# Side-chain swaps in an antibody Fv against a PRC-barrel protein

The target is a PRC-barrel domain containing protein from Methanomicrobia.

Target sequence: MRGIKEMREGRMFAQKLSYKEVLDSEGREMGVLYNIVVDAKTGILTELVIKPASELDTSGFKKENDYILIPFDAVKSVRDVIVLDSEKIKTRA

Starting Fv, numbered sequentially along each chain: VH: QVQLVQSGAEVKKPGASVKVSCKASGYNITDYLTGWFRQAPGQGLEWIGDINLKFDLTNYNEIFKGKATMTADTSTNTAYMELSSLRSEDTAVYYCSRRTLNDTKVYWGQGTLVTVSS VL: DIQMTQRPDSLSASVGDRVTMSCKSSQSLYFSLLGRNELTWYQQKPGQPPKLLIYWASNRASGVPDRFSGSGSGTDFTFTISSLQPEDIATYYCQNVLFIPLTFGQGTKVEIK

Here is the predicted structure of the unmutated complex.
């Protein structure tokens, strides 16, 4: 896992859903899911780690290395692809 | 018929490197996860990592980061795992496997014994 | 890391006996988004690679005899051989497949009396 372990202590990662395509609410490609961040103490899923699509402007997202981090509560649906709520994927203060 | 054939046993000295090959047949390695595992003599199994060649993404067990490097040659349908800075505790049988994301099917190579001794 | 603890470490039973073993994970392996437990069971005979027997805690893999079954959820899982056969001499491992690093139990070795 390139660069993720170095982000912080006390995190685990879930591999399920990895490699699914990730879309916004309009069906636009965000990228592919790499892993899900899990709080090691509580087991709560906190963030998606996404390898962004090459055409995606990532300037408005929380980033670690070459990945963007999206709050898990932005997940709208999970089927063959992951659809994010477009209102929840913008940079949060 | 799905088959993974691994390279033969290796004997190495501490500090050396070894590269284990895993030739797949009956499927294209870009369509499935290739996982790597090891099993020290008389011990249980340990996950090293997996590689998704479609997206060029890897997951490593943290204890193997900097030690193991997973690669592949899609033109020969062969996955590789290189171990560097070998130590005696790296003596184990190393396995490649074909995994599906949902983990409902898995195929294993026959194993490659790597012995590290002075 | 998720710790997988199997009990017992070894057992000895007669042909035809019902054999059970347990697997406990340090965190729940139930993944609510997919509605399943991400726990697998493997059989490994000496000198051979592991063979998948059970996926999603209770689903028998293709070609696996009906005498093998799995049950449990969350953190507590059980593997059962309903009528032990001579060819079932092996070590059985449970594996966490939800959280990375993917982790195995230490194994339960099954022998015939």
């Amino acid at each position: 896992m390139r660069g993720i372990k170095e982000m912080r202590e006390g995190r685990m990662f879930a591999q399920k859903l990895s490699y699914k395509e990730v879309l916004d609410s309009e069906g636009r490609e965000m990228g592919v899911l790499y892993n899900i961040v899990v709080d090691a103490k509580t087991g709560i899923l906190t963030e998606l780690v996404i390898k962004p699509a090459s055409e995606l402007d990532t300037s408005g997202f929380k980033k670690e290395n070459d990945y963007i981090l999206i709050p898990f509560d932005a997940v709208k649906s999970v089927r063959d692809v992951i659809v994010l709520d477009s209102e929840k994927i913008k940079t949060r203060a | 018929q799905v088959q993974l054939v691994q390279s033969g046993a290796e004997v190495k000295k501490p500090g050396a490197s070894v590269k284990v090959s895993c030739k797949a047949s009956g499927y294209n390695i870009t369509d499935y996860l290739t996982g790597w595992f090891r099993q020290a003599p008389g011990q249980g199994l340990e996950w090293i990592g997996d590689i998704n060649l479609k997206f060029d993404l890897t997951n490593y067990n943290e204890i193997f980061k900097g030690k193991a490097t997973m690669t592949a040659d899609t033109s020969t349908n062969t996955a590789y795992m290189e171990l560097s800075s070998l130590r005696s505790e790296d003596t184990a049988v190393y396995y490649c496997s074909r995994r599906t994301l949902n983990d409902t099917k898995v195929y294993w190579g026959q194993g490659t014994l790597v012995t590290v001794s002075s | 890391d998720i710790q997988m603890t199997q009990r017992p470490d070894s057992l000895s039973a007669s042909v035809g006996d019902r054999v059970t073993m347990s697997c406990k994970s340090s965190q729940s392996l139930y993944f609510s988004l997919l509605g399943r437990n991400e726990l697998t069971w493997y059989q490994q005979k000496p000198g051979q690679p592991p063979k998948l027997l059970i996926y999603w805690a209770s689903n028998r893999a293709s070609g696996v005899p009906d005498r093998f079954s799995g049950s449990g959820s969350g953190t507590d899982f059980t593997f059962t051989i309903s009528s032990l056969q001579p060819e079932d001499i092996a070590t059985y491992y449970c594996q966490n497949v939800l959280f990375i690093p993917l982790t195995f139990g230490q194994g339960t070795k099954v022998e015939i009396k």

All structures and binding outcomes here are computed rather than measured.

## Trial 1: VH D103G + VL F99T

VH D103G + VL F99T probably leaves the Fv binding far less tightly than the starting baseline. VH D103, in CDR-H3, forms a salt bridge with target K16, whereas glycine holds no lasting contact. VL F99, in CDR-L3, covers target strand residues M12, A14 and V38, while threonine meets Q15 instead in a different pose. A charge pair and a hydrophobic contact disappear together, so their costs cannot be separated.

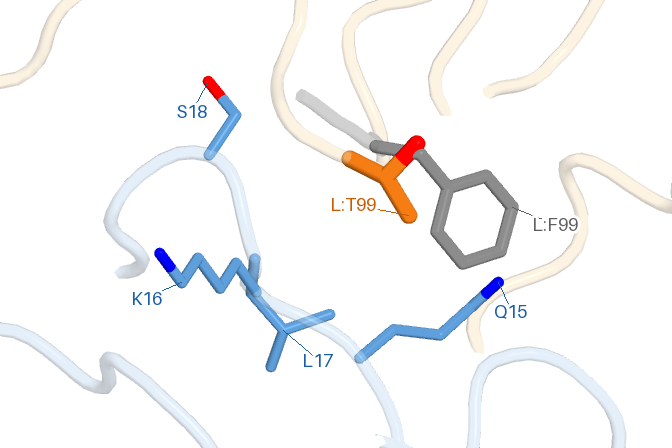
VL F99T near target Q15, K16, L17 and S18, with the old binder laid onto the new pose (old side chain gray, new one orange, target residues blue). Each close-up shows one of several predicted models, with close polar atoms joined by dashes; only those that persist from model to model count as bonds in the text.

## Trial 2: VL L34F

The VL L34F variant outperforms the baseline in predicted binding and replaces it. Both side chains at this CDR-L1 position rest against target loop residue L17, and the broader phenyl ring may cover it better. VL L33 also reaches L17 as VL F31 leaves it. The gain comes despite VL V97 losing its packing against target K16 and VL L98 its backbone hydrogen bond with target Q15.

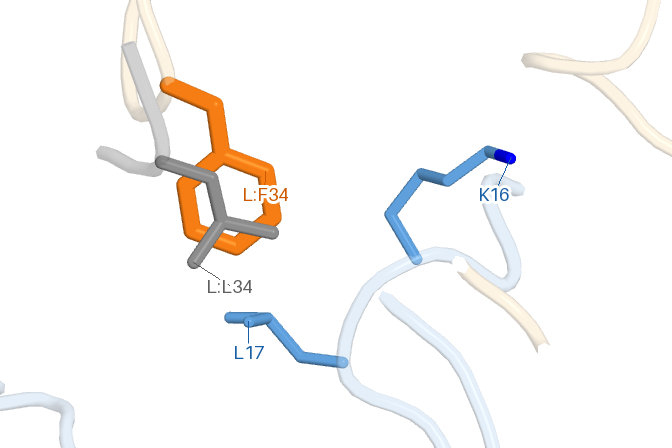
VL L34F beside target K16 and L17.

## Trial 3: VH T58F + VL L102N

VH T58F + VL L102N severely impairs predicted binding. VH position 58, in CDR-H2, keeps its backbone hydrogen bond to target Y34, and VL position 102, in CDR-L3, only grazes target Q15 before and after. The visible losses lie elsewhere, as VH R99 and VH L101 both let go of Q15. An indirect disturbance of CDR-H3 is plausible, but either swap could cause it.

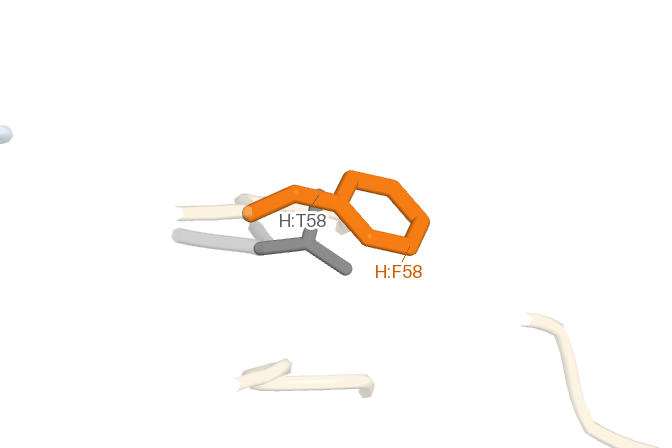
VH T58F, with no target residue close enough to be drawn.

## Trial 4: VH D50N

Bearing VH D50N, the Fv is expected to bind much less strongly. VH D50, in CDR-H2, hydrogen-bonds to target loop residue Q15, and the variant cannot be placed reliably on the target. Asparagine is nearly the same size but is neutral and replaces an acceptor oxygen with a donor group. The site therefore seems to need the carboxylate's charge or its acceptor pattern.

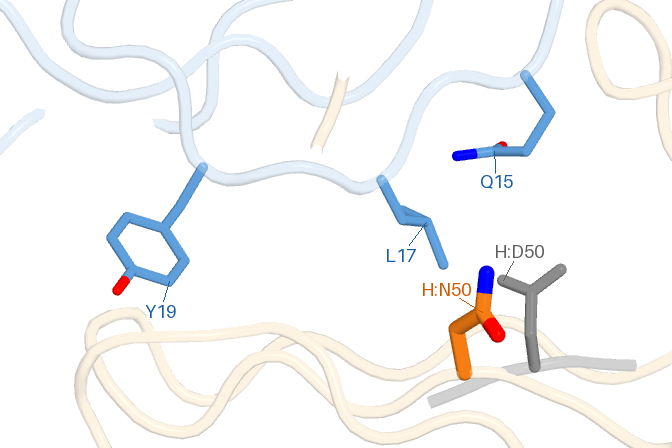
VH D50N with target Q15, L17 and Y19.

## Trial 5: VH R99K + VL F99L

In predicted binding, VH R99K + VL F99L makes the Fv far inferior to the baseline. VH R99, in CDR-H3, hydrogen-bonds to target Q15, and VL F99 lies against target M12 and V38. The variant has no dependable binding mode. Lysine keeps the charge without arginine's planar spread of donors, and leucine stays hydrophobic without the ring, so either conservative swap could matter.

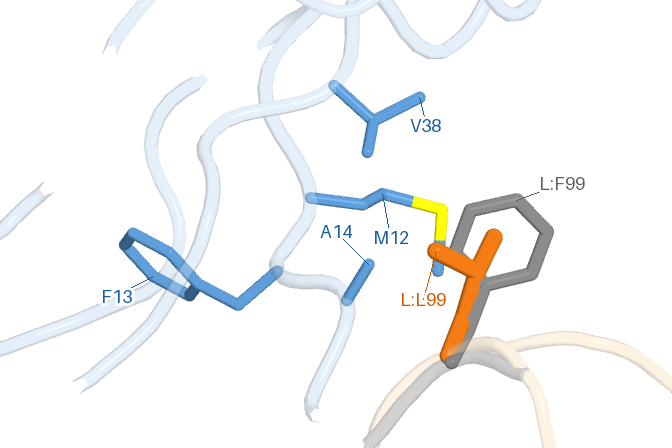
VL F99L with target M12, F13, A14 and V38.

## Trial 6: VH N52A + VH F55Y + VH L101F

VH N52A + VH F55Y + VH L101F probably leaves the Fv binding less tightly. In CDR-H2, VH A52 still touches target Y19, and VH Y55 keeps Y19 and V32 while adding a backbone hydrogen bond to target K51.

In CDR-H3, VH L101 contacts target Q15, S18 and Y19 and makes a backbone hydrogen bond to K16, but phenylalanine retains only Y19. VL L98 regains its bond with Q15. A poor fit at VH 101 is the likeliest cost, although it is not isolated.

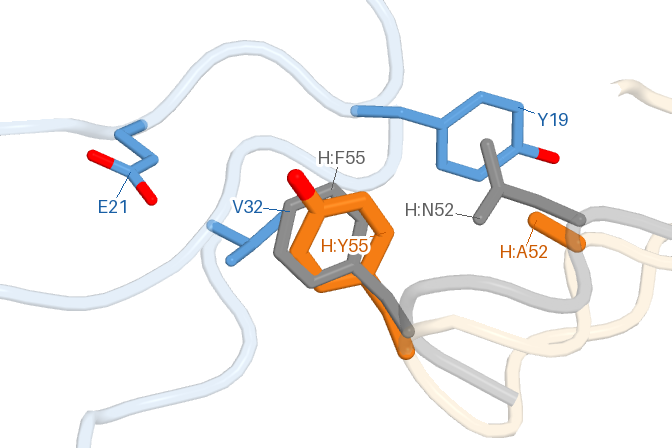
VH F55Y and VH N52A with target Y19, E21 and V32.

## Trial 7: VH F55Y + VH L101Q + VL F31I

The VH F55Y + VH L101Q + VL F31I variant falls far below the baseline in modelled binding. Its placement is too uncertain to assign contacts. Glutamine makes VH 101 polar, and isoleucine removes the CDR-L1 ring that lies against target K16 and L45. VH F55Y is compatible with a defined pose in trial 6, which casts some suspicion on the other swaps.

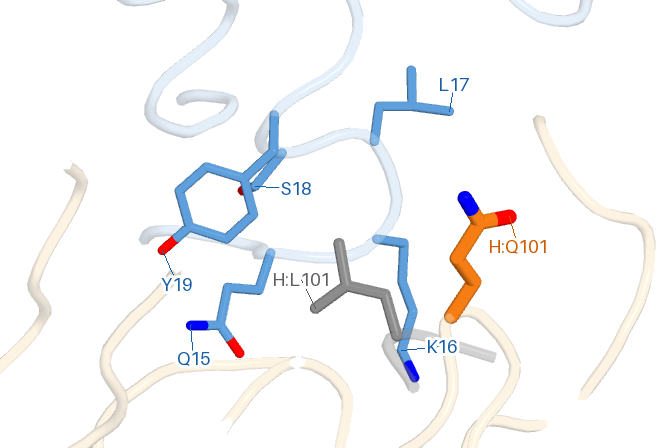
VH L101Q laid onto the earlier design's pose, near target Q15, K16, L17, S18 and Y19.

## Trial 8: VH T58D + VL V97R

VH T58D + VL V97R sharply impairs predicted binding. Both original residues hydrogen-bond through the backbone, VH T58 to target Y34 and VL V97, in CDR-L3, to target K16. No trustworthy complex emerges for the variant. A long, positive arginine near K16 could crowd or repel it, though the added charge at VH 58 may also contribute.

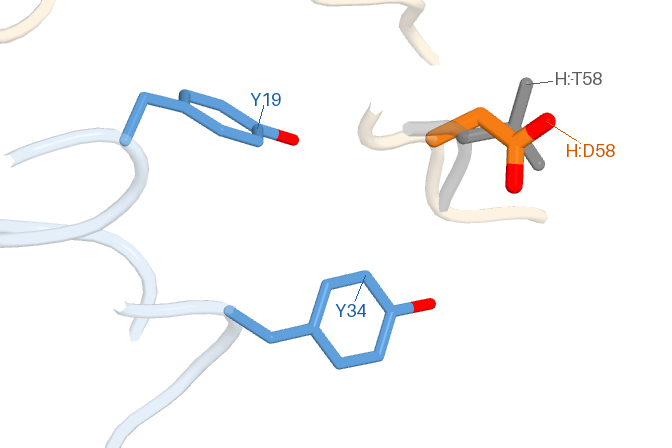
VH T58D laid onto the earlier design's pose, near target Y19 and Y34.

## Trial 9: VH L33V + VL F99W

With VH L33V + VL F99W, the Fv is predicted to bind much less strongly. VH L33, in CDR-H1, leans on target strand residue Y19, and the shorter valine may not reach it. Tryptophan may be too bulky for the spot VL F99 occupies against target M12 and V38. The pose is unresolved, so both explanations remain conjecture.

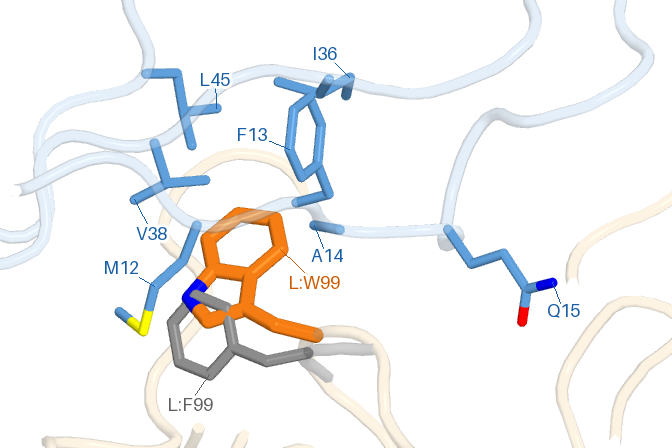
VL F99W laid onto the earlier design's pose, near target M12, F13, A14, Q15, I36, V38 and L45.

## Trial 10: VH L101E + VL E38D + VL V97T

For target binding, VH L101E + VL E38D + VL V97T presumably makes the Fv inferior to the baseline. VL D38, in CDR-L1, preserves glutamate's salt bridge with target K16, and VL T97 preserves the backbone bond to it. VH E101, however, only brushes K16 and gives up leucine's contacts with Q15, S18 and Y19.

The VH D103 salt bridge also disappears, and VL R36 brings positive charge near K16. New hydrogen bonds from VH D50 to target Y19 and VL L98 to target Q15 apparently do not compensate.

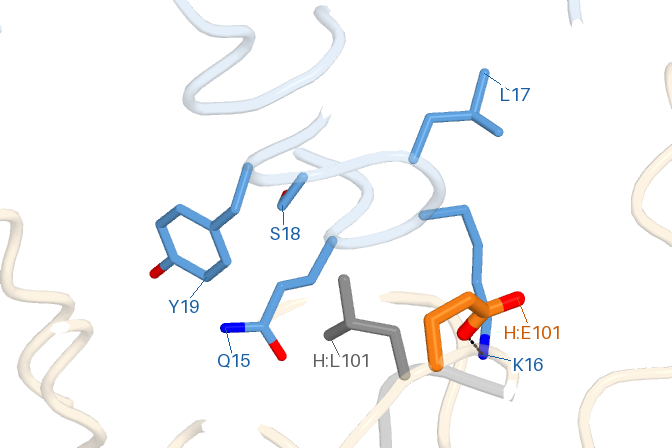
VH L101E with target Q15, K16, L17, S18 and Y19.

## Trial 11: VH L57M + VL S32I

VH L57M + VL S32I probably leaves the Fv binding more tightly, and both swaps enter the baseline. VH L57, in CDR-H2, sits against target strand residues Y19, Y34 and K51, and the longer, flexible methionine adds V32. VL position 32 has no persistent target contact in either form, but neighboring VL L33 gains target L45. Broader hydrophobic coverage may outweigh VL R36 approaching the like-charged target K16, though neither swap is tested alone.

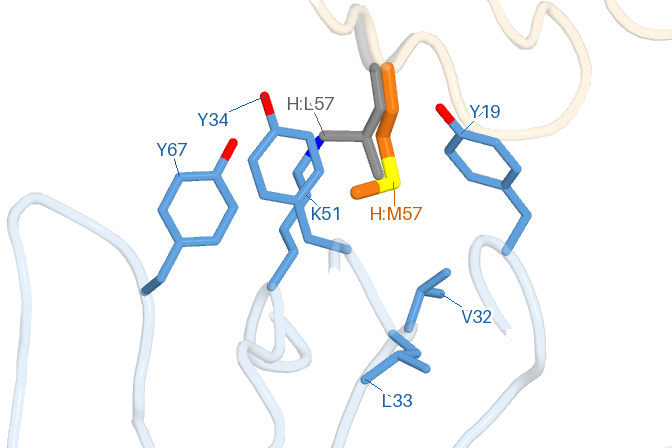
VH L57M with target Y19, V32, L33, Y34, K51 and Y67.

## Trial 12: VL L98Y

The VL L98Y variant greatly underperforms the baseline in predicted binding. Leucine at this CDR-L3 position skims target F13 through K16, and tyrosine makes only glancing contact with K16 and V38. The pose shifts, VL L33 loses target L45, and VH N59 gains a hydrogen bond to target Y19. In this background, the ring seems to displace the Fv without finding a snug seat.

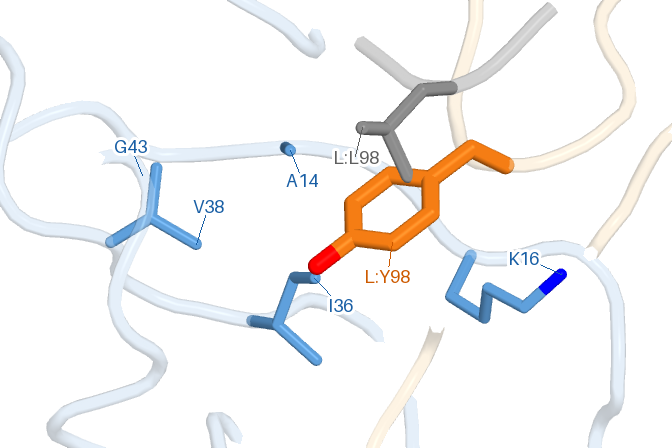
VL L98Y with target A14, K16, I36, V38 and G43.

## Trial 13: VH D103L

VH D103L is predicted to impair binding heavily. Leucine cannot replace the salt bridge to target K16 and finds no stable contact of its own. VH L101 also loses target Y19, and VL L33 loses target L17. New contacts from VH D50 and VL L98 and the retreat of VL R36 from K16 do not rescue it. Together with trial 1, this suggests that the negative charge matters here.

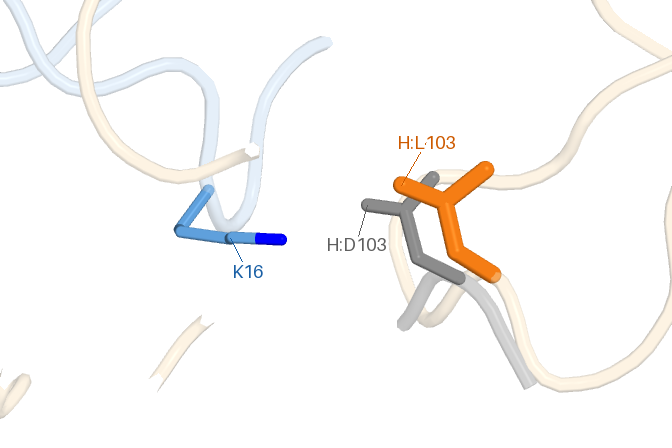
VH D103L beside target K16.

## Trial 14: VH N59Y + VL F31W + VL F99M

Carrying VH N59Y + VL F31W + VL F99M, the Fv is expected to bind far less strongly. VH N59, in CDR-H2, hydrogen-bonds to target Y34 and N35, an arrangement tyrosine is unlikely to reproduce. Tryptophan enlarges the VL 31 ring beside target K16 and L45, and methionine removes the VL 99 ring from target M12 and V38. Without a credible pose, the loss cannot be apportioned.

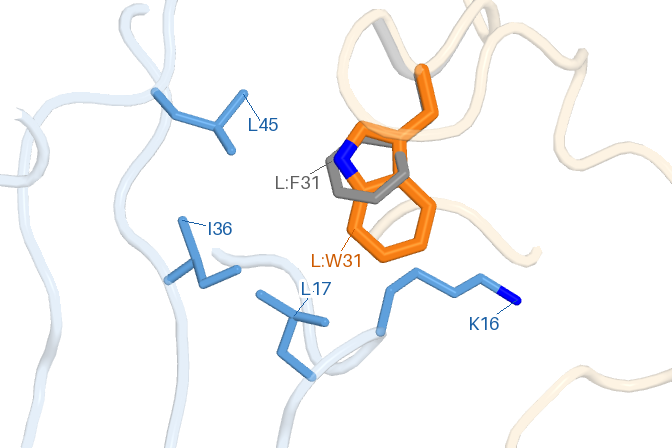
VL F31W laid onto the earlier design's pose, near target K16, L17, I36 and L45.

## Trial 15: VL L98R

In computed binding, VL L98R makes the Fv far inferior to the baseline. The light contact of VL L98 with target F13 through K16 gives way to an undetermined pose. Arginine would place positive charge beside K16 and near hydrophobic target residues, a plausible mismatch even at a position that contributes little contact.

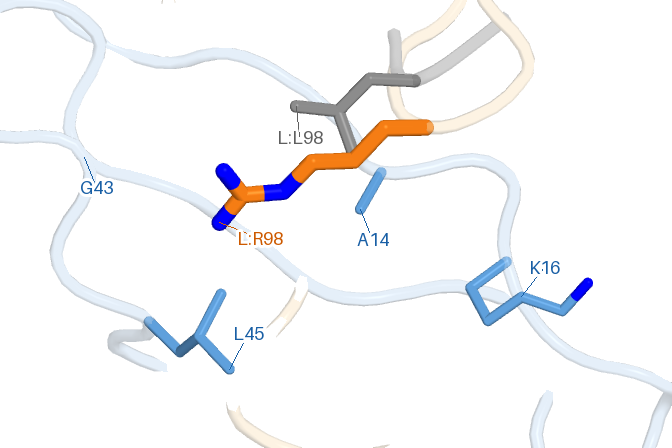
VL L98R with target A14, K16, G43 and L45.

## Trial 16: VH T58S + VL Q27V + VL L98Y

VH T58S + VL Q27V + VL L98Y probably leaves the Fv binding more tightly, and this variant becomes the baseline. VH S58 keeps the backbone bond to target Y34. In CDR-L1, VL V27 settles against target loop residue A40, which glutamine only grazes. VL Y98 now sits firmly against target A14 and K16, VL F31 gains target I36, and VL R36 moves away from K16.

VL L98Y alone is strongly unfavorable in trial 12, so one or both companion swaps may allow the ring to seat.

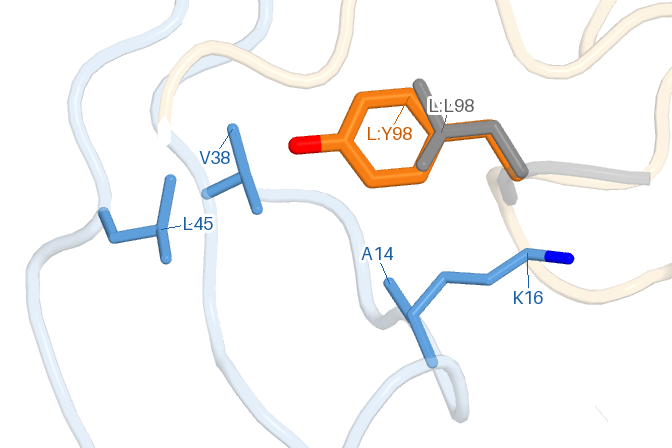
VL L98Y with target A14, K16, V38 and L45.

## Trial 17: VH L33Y

The VH L33Y variant underperforms the baseline in predicted binding. Tyrosine keeps leucine's contact with target Y19, adds Q15 and hydrogen-bonds to the backbone of S18. VL V27, Y98 and F99 also gain contacts. However, VH L101 loses target Q15, Y19 and its backbone bond to K16, suggesting that the ring displaces a more valuable neighbor.

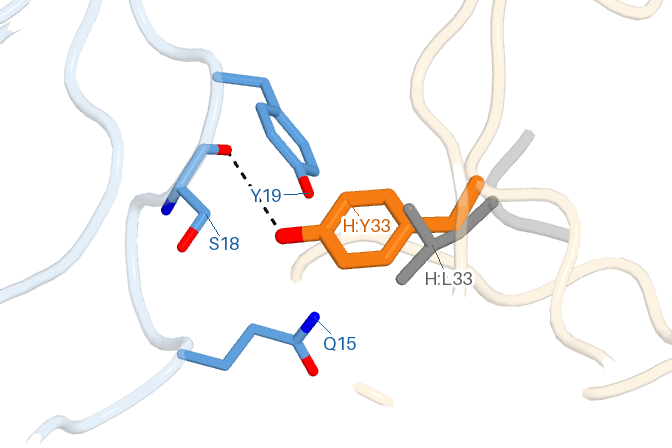
VH L33Y with target Q15, S18 and Y19.

## Trial 18: VH S58L + VL L33E + VL Y98R

VH S58L + VL L33E + VL Y98R greatly impairs predicted binding, and no convincing pose remains. Glutamate puts charge where VL L33 meets hydrophobic target L17, L45 and the helix residue F72. Arginine replaces the ring against target A14 and K16, echoing trial 15, and leucine adds bulk at VH 58. Any of these could contribute.

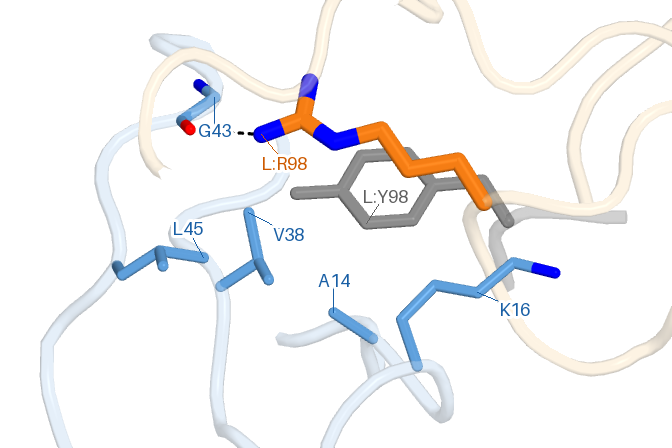
VL Y98R with target A14, K16, V38, G43 and L45.

## Final design

The best design comes from trial 16 and carries VH L57M + VH T58S + VL Q27V + VL S32I + VL L34F + VL L98Y. It is predicted to bind far better than the start, with a confidently modelled interface.

Final sequence: VH: QVQLVQSGAEVKKPGASVKVSCKASGYNITDYLTGWFRQAPGQGLEWIGDINLKFDMSNYNEIFKGKATMTADTSTNTAYMELSSLRSEDTAVYYCSRRTLNDTKVYWGQGTLVTVSS VL: DIQMTQRPDSLSASVGDRVTMSCKSSVSLYFILFGRNELTWYQQKPGQPPKLLIYWASNRASGVPDRFSGSGSGTDFTFTISSLQPEDIATYYCQNVYFIPLTFGQGTKVEIK

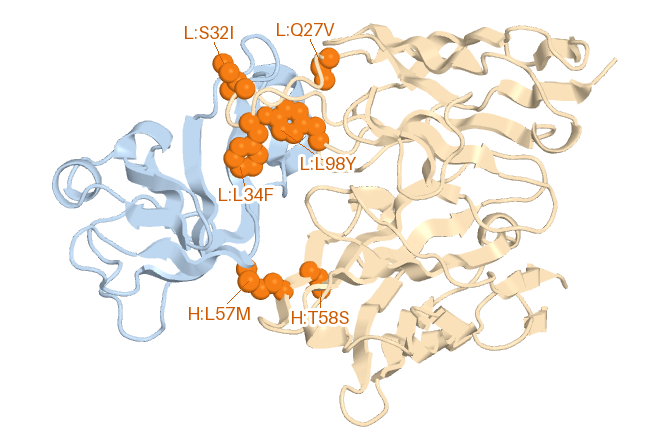
The whole final complex, with the target pale blue, the binder pale orange and side chains that differ from the start as orange spheres.

## What the target wants from a binder

The predictions favor precise polar partners for target Q15 and K16. VH D50 and R99 hydrogen-bond to Q15, while VH D103 and VL E38 form salt bridges with K16. Single swaps support keeping both VH aspartates. Backbone bonds from VH L101 and VL V97 to K16, and from VL I100 to target F13, complete this center.

Around it, the predictions favor fitted hydrophobic side chains. VH L33, F55, M57 and L101 surround target Y19, with a small residue at VH 58 and asparagine at VH 59 bonding to Y34. VL F31, L33 and F34 cover the patch around target L17 and L45. VL F99 covers target M12 and V38, and every variant replacing it fares much worse, though always alongside other swaps. Tyrosine at VL 98 appears only in a favorable design that also has VH S58 and VL V27.

The models argue against neutralizing VH D50 or D103, adding arginine beside target K16, and crowding or replacing VH L101. Extra contacts are a poor trade when they displace the ones already holding the target's Q15 to Y19 segment.